Researcher: The target is a DUF3168 domain-containing protein from Bacillales.

Target sequence: MTPVMLMMALKEFLVKELADDAATIPAVHLGALPSKTAATRDDPVFPLIIIRPMEGDSDKDESRAQVKLLFGTQSEDDSGFIDVLNLMERVRILLMRQRIIDKKFRIEPDWKWKFLEDQPEPQWICQAVTTWTLPQIRQEVIL

Starting minibinder: SDKLDEIVDFALELMESDEQKRAFKEDVERMRKKFKGKGDEKEELKALKQVIFLHFLASGNMDAYDEAMAFMRKIVQ

Predicted structure:
């Protein structure tokens, strides 16, 4: 199992679970925002979530990956920080209640989050680092 | 060079790829063209902040964004 499969499953899970809400559905991106060509430039649409790989490791017993979640909202009023923090909290609750996505990727309980020090108002950004246990690649025994 | 040039140079040092640097330079040039001859330095600085923000958001490197903003605060204020 690769971190790419985790990120795809995570995107599918978040799109599905957030679509069941009455609130605005965030755009969920893998890795980075869509590239722009020199001929065109599209501004990102808010609210958004960006799923980024950070690092991973494997040993004899387990394979693990760290995935960063970037959360962005846009608000013209004084409650802008509340909107982005609520989006992050909602995602945290969804993931921690589910624990296992795609029947094979388990989120660990650690949740390290950070609020951007210098917010680019009217956009508001926070991020969380998550740790996942992945299925281990096993040596086949044909004998 | 002026303060905006210093901020642009600092942000460029934090970018990892030549493609990102080139796209950023193009957007900065486009932004500065809109402010040429208008004398509204405060609004130009806000626009530069947005260009920097969008480029580091696109690459998901918000730590670099924070560093660039700390530098901007230091030399502007």
């Amino acid at each position: 199992m690769t971190p790419v499969m985790l990120m795809m499953a995570l995107k599918e899970f978040l799109v599905k679970e957030l679509a069941d809400d009455a609130a605005t559905i965030p755009a969920v991106h893998l890795g980075a925002l869509p590239s722009k060509t020199a001929a065109t430039r599209d501004d990102p649409v808010f609210p958004l979530i960006i799923i980024r790989p950070m690092e991973g490791d494997s040993d004899k017993d387990e394979s693990r990956a760290q995935v960063k979640l970037l959360f962005g909202t846009q608000s013209e009023d004084d409650s802008g920080f509340i909107d982005v923090l609520n989006l992050m909290e909602r995602v945290r609750i969804l993931l921690m209640r589910q624990r296992i996505i795609d029947k094979k990727f388990r989120i660990e309980p650690d949740w390290k989050w950070k609020f951007l020090e210098d917010q680019p108002e009217p956009q508001w950004i926070c991020q969380a680092v998550t740790t996942w246990t992945l299925p281990q690649i096993r040596q086949e025994v044909i004998l | 060079s002026d303060k905006l040039d210093e901020i642009v140079d600092f942000a460029l040092e934090l970018m990892e790829s030549d493609e990102q640097k080139r796209a950023f330079k193009e957007d900065v040039e486009r932004m500065r063209k809109k402010f040429k001859g208008k004398g509204d330095e405060k609004e130009e600085l806000k626009a530069l902040k947005q260009v920097i923000f969008l480029h580091f958001l696109a690459s998901g490197n918000m730590d670099a964004y924070d560093e660039a903003m700390a530098f901007m605060r230091k030399i502007v204020q």

Modeller: All structures and outcomes here are computed predictions, with no experimental confirmation.

Researcher: In the binder's helix 4, Tyr65 rests against target Leu116 and hydrogen-bonds to the backbone of Asp118. Is Tyr65→Arg a good or bad idea for binding?

Modeller: A bad idea; predicted binding drops. Arginine bonds to the target backbone at Glu117 and Asp118 but leaves Leu116, and the binder's Lys49, Leu57 and Ser59 also lose contacts. Hydrogen bonds probably cannot make up for the ring's packing.

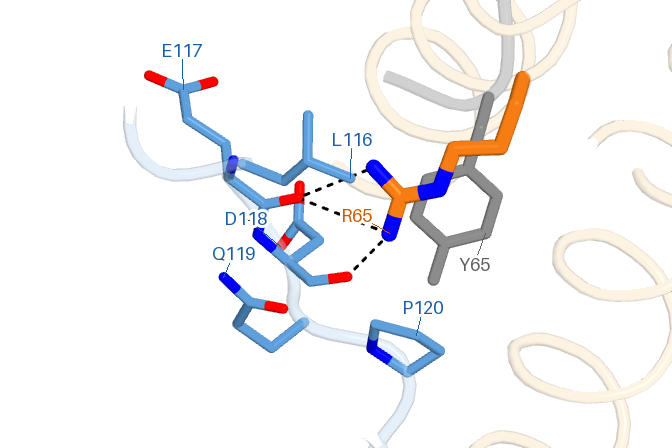
Tyr65→Arg, with the old side chain in gray, the new in orange, and target Leu116 through Pro120 in blue. Here and below, any dashes link polar atoms that lie close in one sampled model; some don't hold up in repeat predictions, and the text doesn't count them.

Researcher: Binder Asp66 forms a salt bridge with target Lys114 and touches Leu116, but sits near the like-charged Glu117. After Asp66→Glu, does binding go down?

Modeller: No, it is predicted to go up, and this mutant becomes the parent sequence for further substitutions. Glutamate keeps both contacts and adds a hydrogen bond to the target's Glu117 backbone. Its extra methylene probably lets the carboxylate settle in a better place.

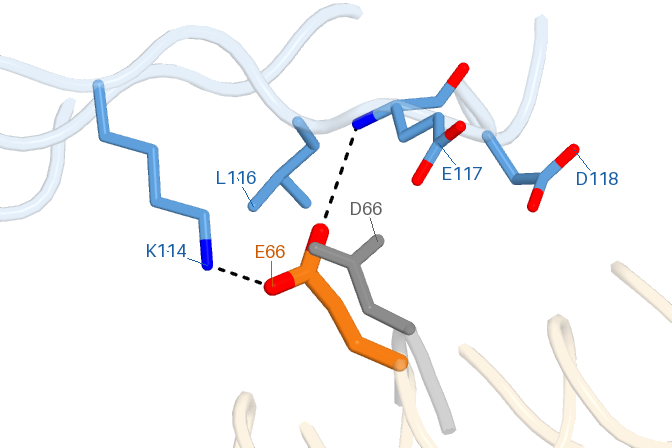
Asp66→Glu beside target Lys114, Leu116 and Glu117.

Researcher: Leu57, in binder helix 3, nestles against target Leu33, Phe46 and Ile50. Does Leu57→Ala reduce affinity?

Modeller: Yes, it reduces the computed affinity. Alanine still touches target Leu33 and makes a backbone hydrogen bond with it, but cannot reach Phe46 or Ile50. Binder Lys49 and Gln50 also lose hydrogen bonds. A methyl group seems too small to cover this hydrophobic patch.

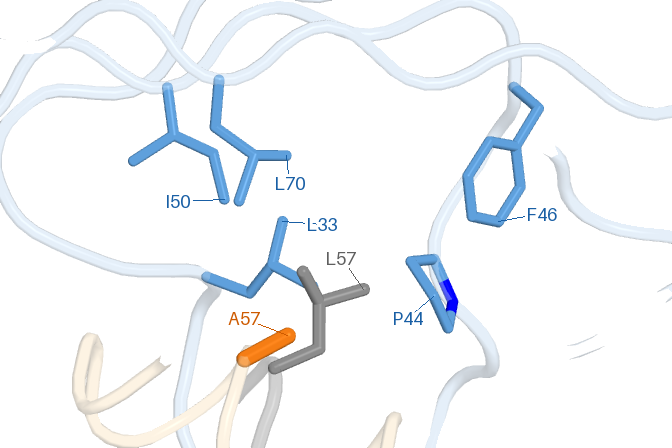
Leu57→Ala with target Leu33, Phe46 and Ile50.

Researcher: Gly60, in a binder loop, only grazes target Arg52. Could Gly60→Asp boost binding?

Modeller: No, modelled binding stays about level, so glycine remains. Aspartate forms salt bridges with target Arg52 and Lys68, but the cost of stripping water from the charges, or of replacing a flexible glycine, may cancel the gain.

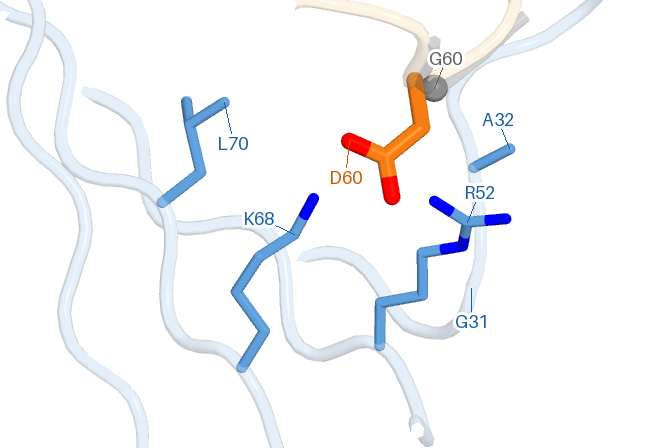
Gly60→Asp near target Arg52, Lys68 and Leu70.

Researcher: Binder Ala23, in helix 2, brushes target Arg41, while Ala70, in helix 4, has no lasting contact. Rate Ala23→Gln + Ala70→Phe as positive, negative or null for affinity.

Modeller: Null, by the prediction, and neither is kept. Binder Leu57 picks up target Leu70, but neither new side chain engages the target steadily, which probably explains why the added bulk does so little.

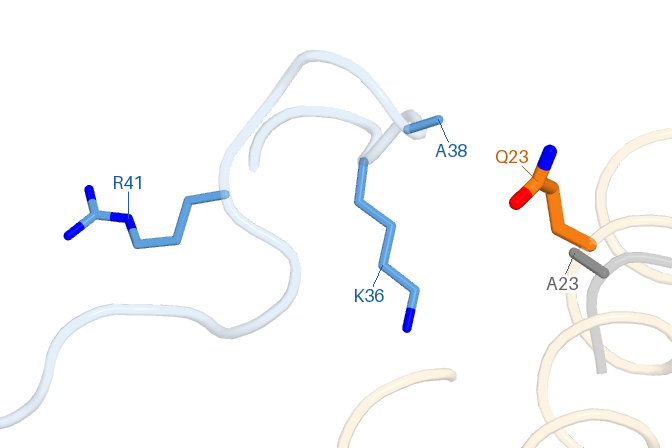
Ala23→Gln with target Lys36, Ala38 and Arg41.

Researcher: Asp27, also in binder helix 2, just reaches target Arg41. Is Asp27→Glu a good or bad idea?

Modeller: Neither, really. Predicted binding holds steady, and the parent sequence stands. The longer side chain leans on target Lys36, a contact that may be too peripheral to matter.

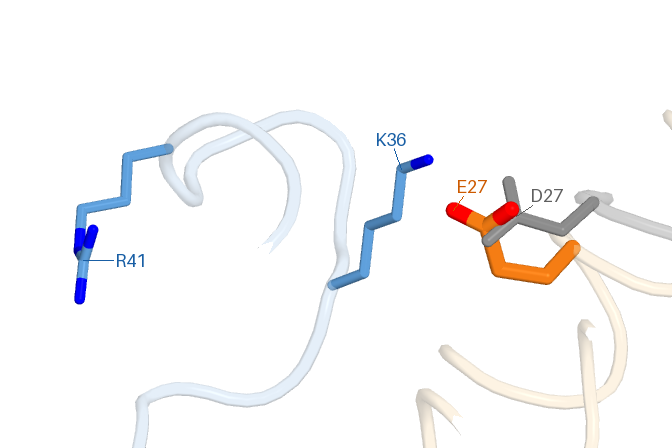
Asp27→Glu near target Lys36 and Arg41.

Researcher: Binder Glu13, in helix 1, makes no stable contact, and Ser59, at the end of helix 3, skims target Arg52. After Glu13→Ser + Ser59→Val, does binding go down?

Modeller: No, computed binding goes up instead, and both join the parent sequence. Val59 hydrogen-bonds to target Arg52 through its own backbone, while Ser13 remains unengaged. Valine may help position that backbone, or losing a negative charge may help, but neither substitution can be credited alone.

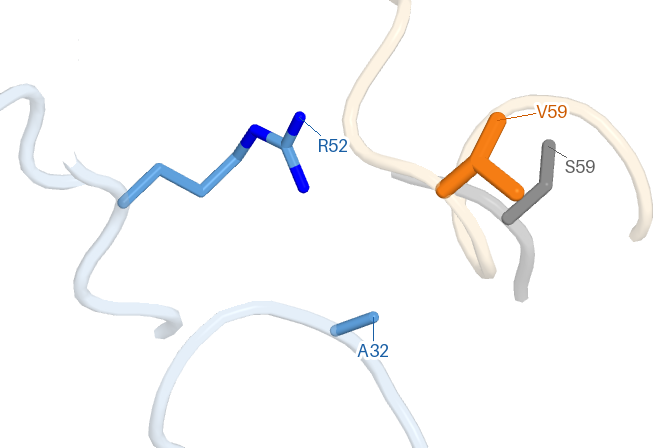
Ser59→Val beside target Ala32 and Arg52.

Researcher: Asp63, in binder helix 4, pairs with the charge of target Lys114. Does Asp63→Ile reduce affinity?

Modeller: Yes, it is predicted to. Isoleucine cannot form the salt bridge and finds no other steady partner. Binder Met62 also slips off target Leu116 and Ile125, and binder Glu66 loses its hydrogen bond, so the aspartate may help hold this stretch of helix in place.

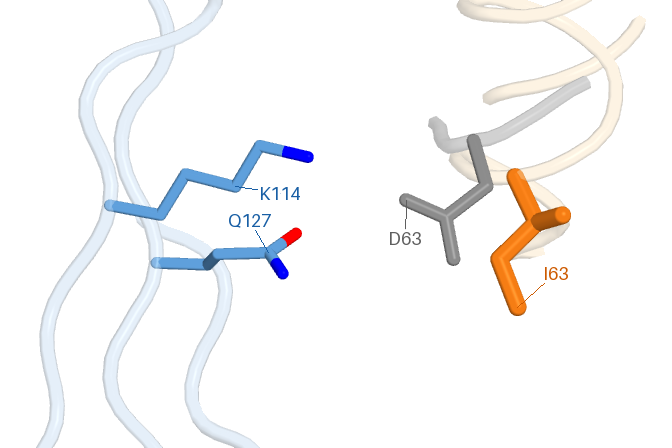
Asp63→Ile with target Lys114 and Gln127.

Researcher: Further along that helix, Met69 lies against target Asp118. Could Met69→Ile boost binding?

Modeller: No, binding is expected to stay level, and methionine is retained. Isoleucine touches the same target residue, suggesting that either nonpolar shape will serve.

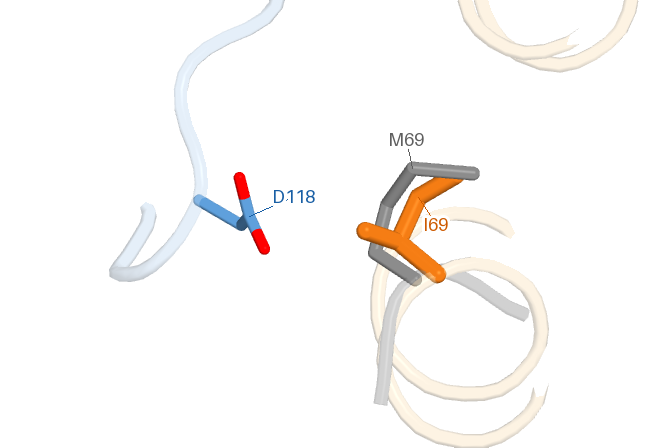
Met69→Ile beside target Asp118.

Researcher: Binder Gly60 now lightly touches target Arg52, Lys68 and Leu70. Is Gly60→Tyr positive, negative or null for affinity?

Modeller: Negative, as modelled. Tyrosine lies against target Gly31, Ile50 and Arg52, and its backbone bonds to Arg52. However, binder Val59 loses its own bond to that arginine, and binder Met62 leaves target Leu116 and Ile125. Since the smaller aspartate is tolerated, the ring's bulk probably displaces its neighbours.

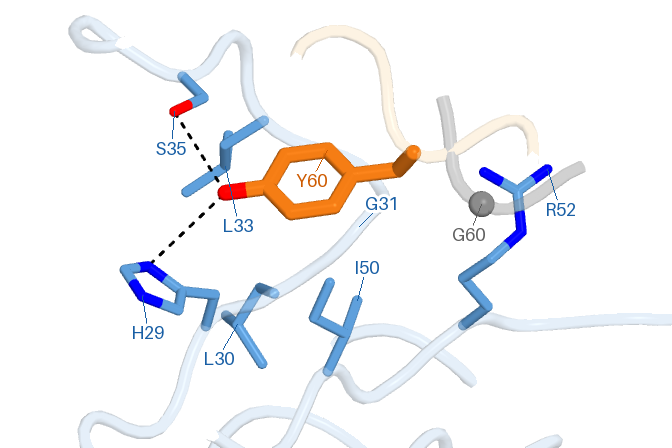
Gly60→Tyr among target Gly31, Ile50 and Arg52.

Researcher: Leu54, in binder helix 3, sits against target Pro44. Is Leu54→Lys a good or bad idea?

Modeller: A good idea; predicted affinity rises, and lysine enters the parent sequence. It only brushes target Asp42, Asp43 and Pro44, but a positive charge may suit this acidic loop even without a salt bridge. Elsewhere, binder Leu57 gains contact with target Pro44, and binder Asp63 pairs with target Lys68.

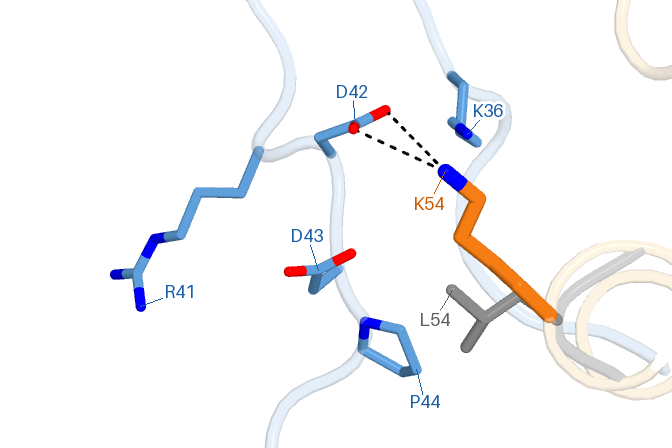
Leu54→Lys near target Asp42, Asp43 and Pro44.

Researcher: In this parent sequence, binder Tyr65 touches both target Leu116 and Pro120 and still bonds to the Asp118 backbone. After Tyr65→Arg here, does binding go down?

Modeller: Yes, it goes down in the prediction. Arginine keeps the hydrogen bond and the Pro120 contact but again loses Leu116. Binder Lys54 gains a bond to the target's Arg41 backbone, while binder Lys49 and Glu66 lose their links to target Gln119 and Lys114, respectively. The ring seems to support the contacts around it.

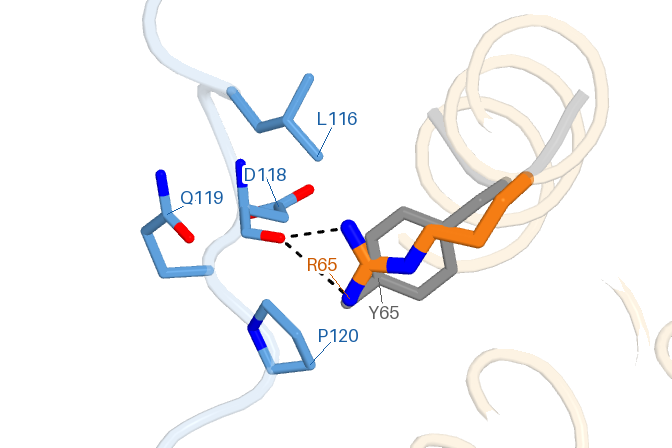
Tyr65→Arg with target Leu116, Asp118, Gln119 and Pro120.

Researcher: Binder Asp63 now bridges to target Lys68, and Tyr65 has the contacts just described. Does Asp63→Ser + Tyr65→Arg reduce affinity?

Modeller: Yes, computed affinity falls sharply. Serine has no steady partner, and arginine retains only the bond to the target's Asp118 backbone. Binder Lys49 and Met62 lose contacts too. The fall exceeds that for arginine alone, suggesting that losing the salt bridge adds to the damage.

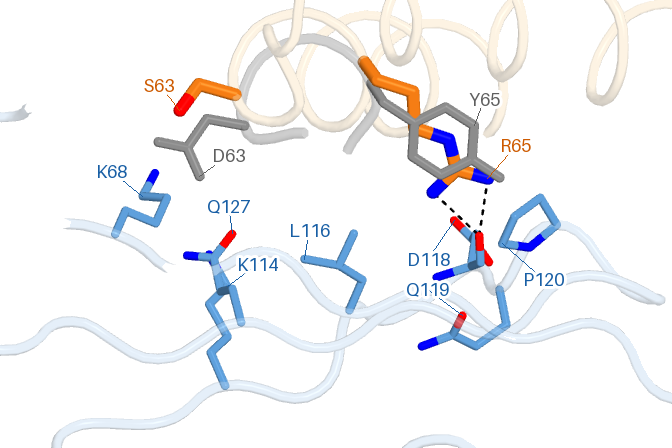
Asp63→Ser + Tyr65→Arg with target Lys68, Leu116, Asp118 and Pro120.

Researcher: His55, in binder helix 3, has no persistent contact with the target. Could His55→Asn boost binding?

Modeller: No, predicted binding stays about the same, so histidine stays. Asparagine finds no partner either, so this position probably contributes little.

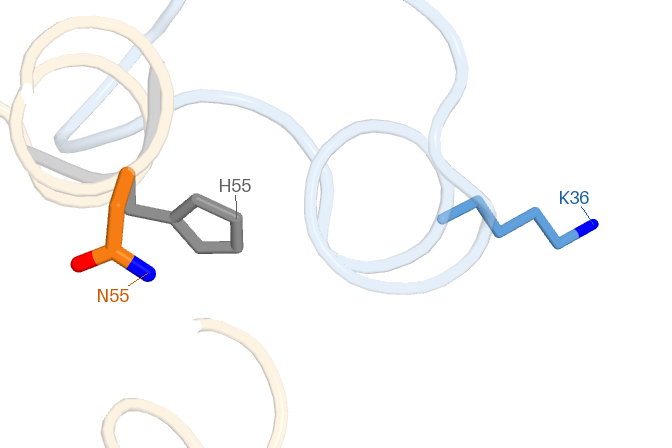
His55→Asn near target Lys36.

Researcher: Return to binder Tyr65, with its hold on target Leu116, Pro120 and the Asp118 backbone. How does Tyr65→Ile rate for affinity?

Modeller: Strongly negative, by the prediction. Isoleucine hardly reaches target Leu116 and loses the other contacts. Binder Lys49 and Glu66 lose hydrogen bonds, and new packing by binder Lys54 and Met62 does not compensate. Hydrophobicity alone seems insufficient without tyrosine's reach, flat ring and hydroxyl.

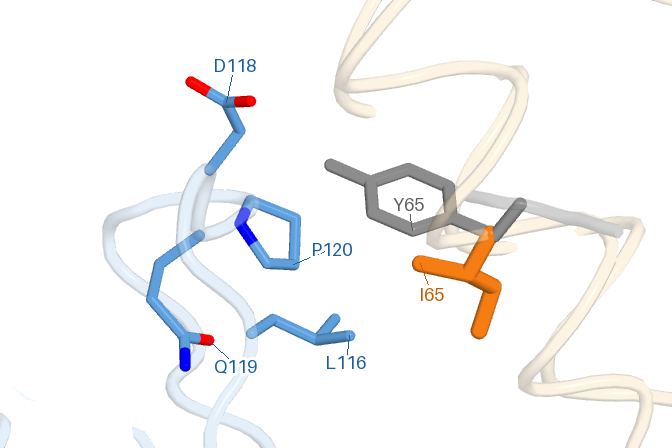
Tyr65→Ile beside target Leu116, Asp118 and Pro120.

Researcher: Binder Glu66 bridges to target Lys114, rests on Leu116 and bonds to the Glu117 backbone. Is Glu66→Asn a good or bad idea?

Modeller: A bad idea; modelled binding drops. Asparagine keeps only a faint contact with target Leu116. Taken with the result for aspartate, this suggests that both charge and length matter here.

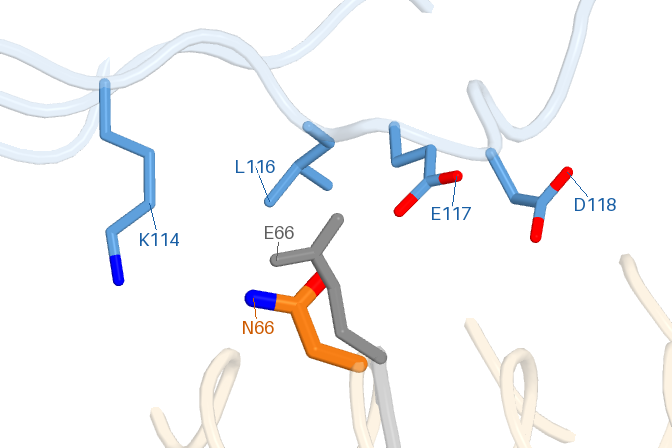
Glu66→Asn with target Lys114, Leu116 and Glu117.

Researcher: Met62, in binder helix 4, lies across target Leu70, Leu116 and Ile125. After Met62→Ser, does binding go down?

Modeller: Yes, it is predicted to go down. Serine hydrogen-bonds to target Lys68 and Gln127 and still touches Leu70, but loses Leu116 and Ile125. Covering that nonpolar surface is probably worth more than the new polar bonds.

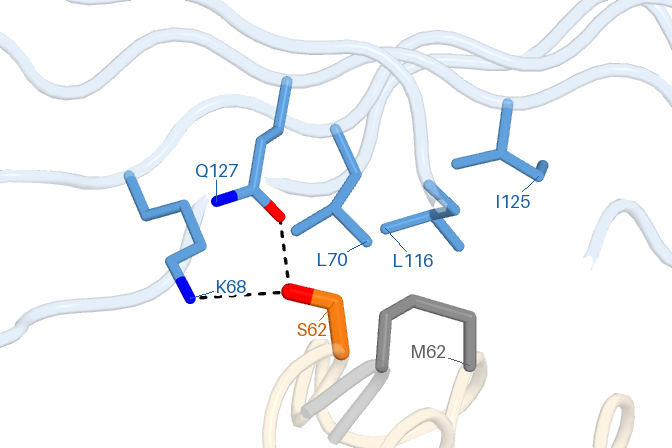
Met62→Ser among target Lys68, Leu70, Leu116, Ile125 and Gln127.

Researcher: Ala58, in binder helix 3, shares a backbone-to-backbone hydrogen bond with target Leu33. Does Ala58→Ser reduce affinity?

Modeller: No, it leaves computed affinity about as it is, and alanine is kept. Serine makes the same bond, presumably because either small side chain lets the backbones meet.

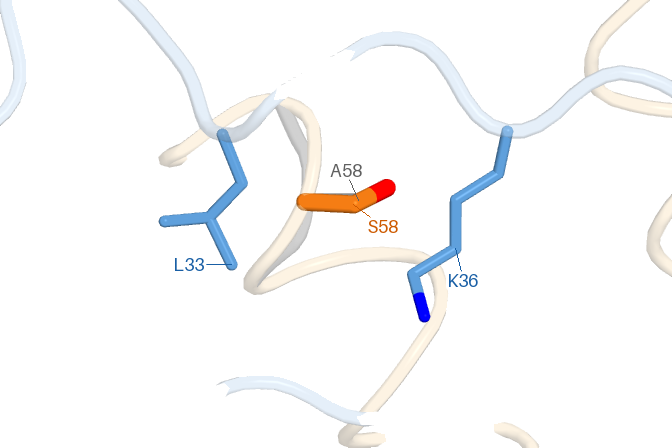
Ala58→Ser beside target Leu33 and Lys36.

Researcher: Which design is best overall?

Modeller: The one carrying Glu13→Ser + Leu54→Lys + Ser59→Val + Asp66→Glu. It is predicted to bind far better than the starting design, and its interface is modelled with confidence.

Final sequence: SDKLDEIVDFALSLMESDEQKRAFKEDVERMRKKFKGKGDEKEELKALKQVIFKHFLAVGNMDAYEEAMAFMRKIVQ

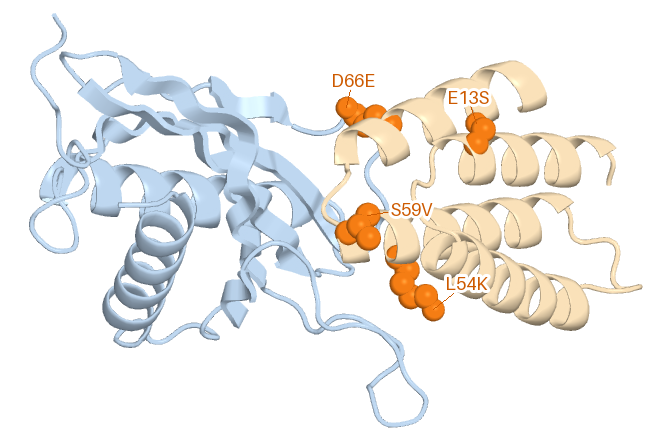
The final complex, with the target in pale blue, the binder in pale orange and the substituted side chains as orange spheres.

Researcher: What does this target want from a binder?

Modeller: The predictions favor a hydrophobic centre built from binder helices 3 and 4. Sizeable nonpolar side chains suit position 57, where leucine covers target Leu33, Pro44, Phe46 and Ile50, and position 62, where methionine covers target Leu70, Leu116 and Ile125. At 65 they favor tyrosine, which both packs against the target loop and bonds to its backbone.

Around that centre, they favor complementary charges: binder Asp63 facing target Lys68, the longer Glu66 reaching target Lys114, and Lys54 near target Asp42 and Asp43. Binder Ala58, Val59 and Gly60 bond through their backbones to target Leu33 or Arg52, though valine's benefit is seen only together with Ser13. Binder Lys49, Gln50 and Phe53 meet the target around Pro120, and binder Arg73 pairs with target Asp118, but no mutant tests those positions.

The predictions argue against shrinking binder residues 57 or 62, replacing Tyr65 with arginine or isoleucine, removing the negative charge at 63 or 66, and putting a bulky ring at 60. Extra contacts alone do not assure better predicted binding, especially when they displace existing hydrophobic packing.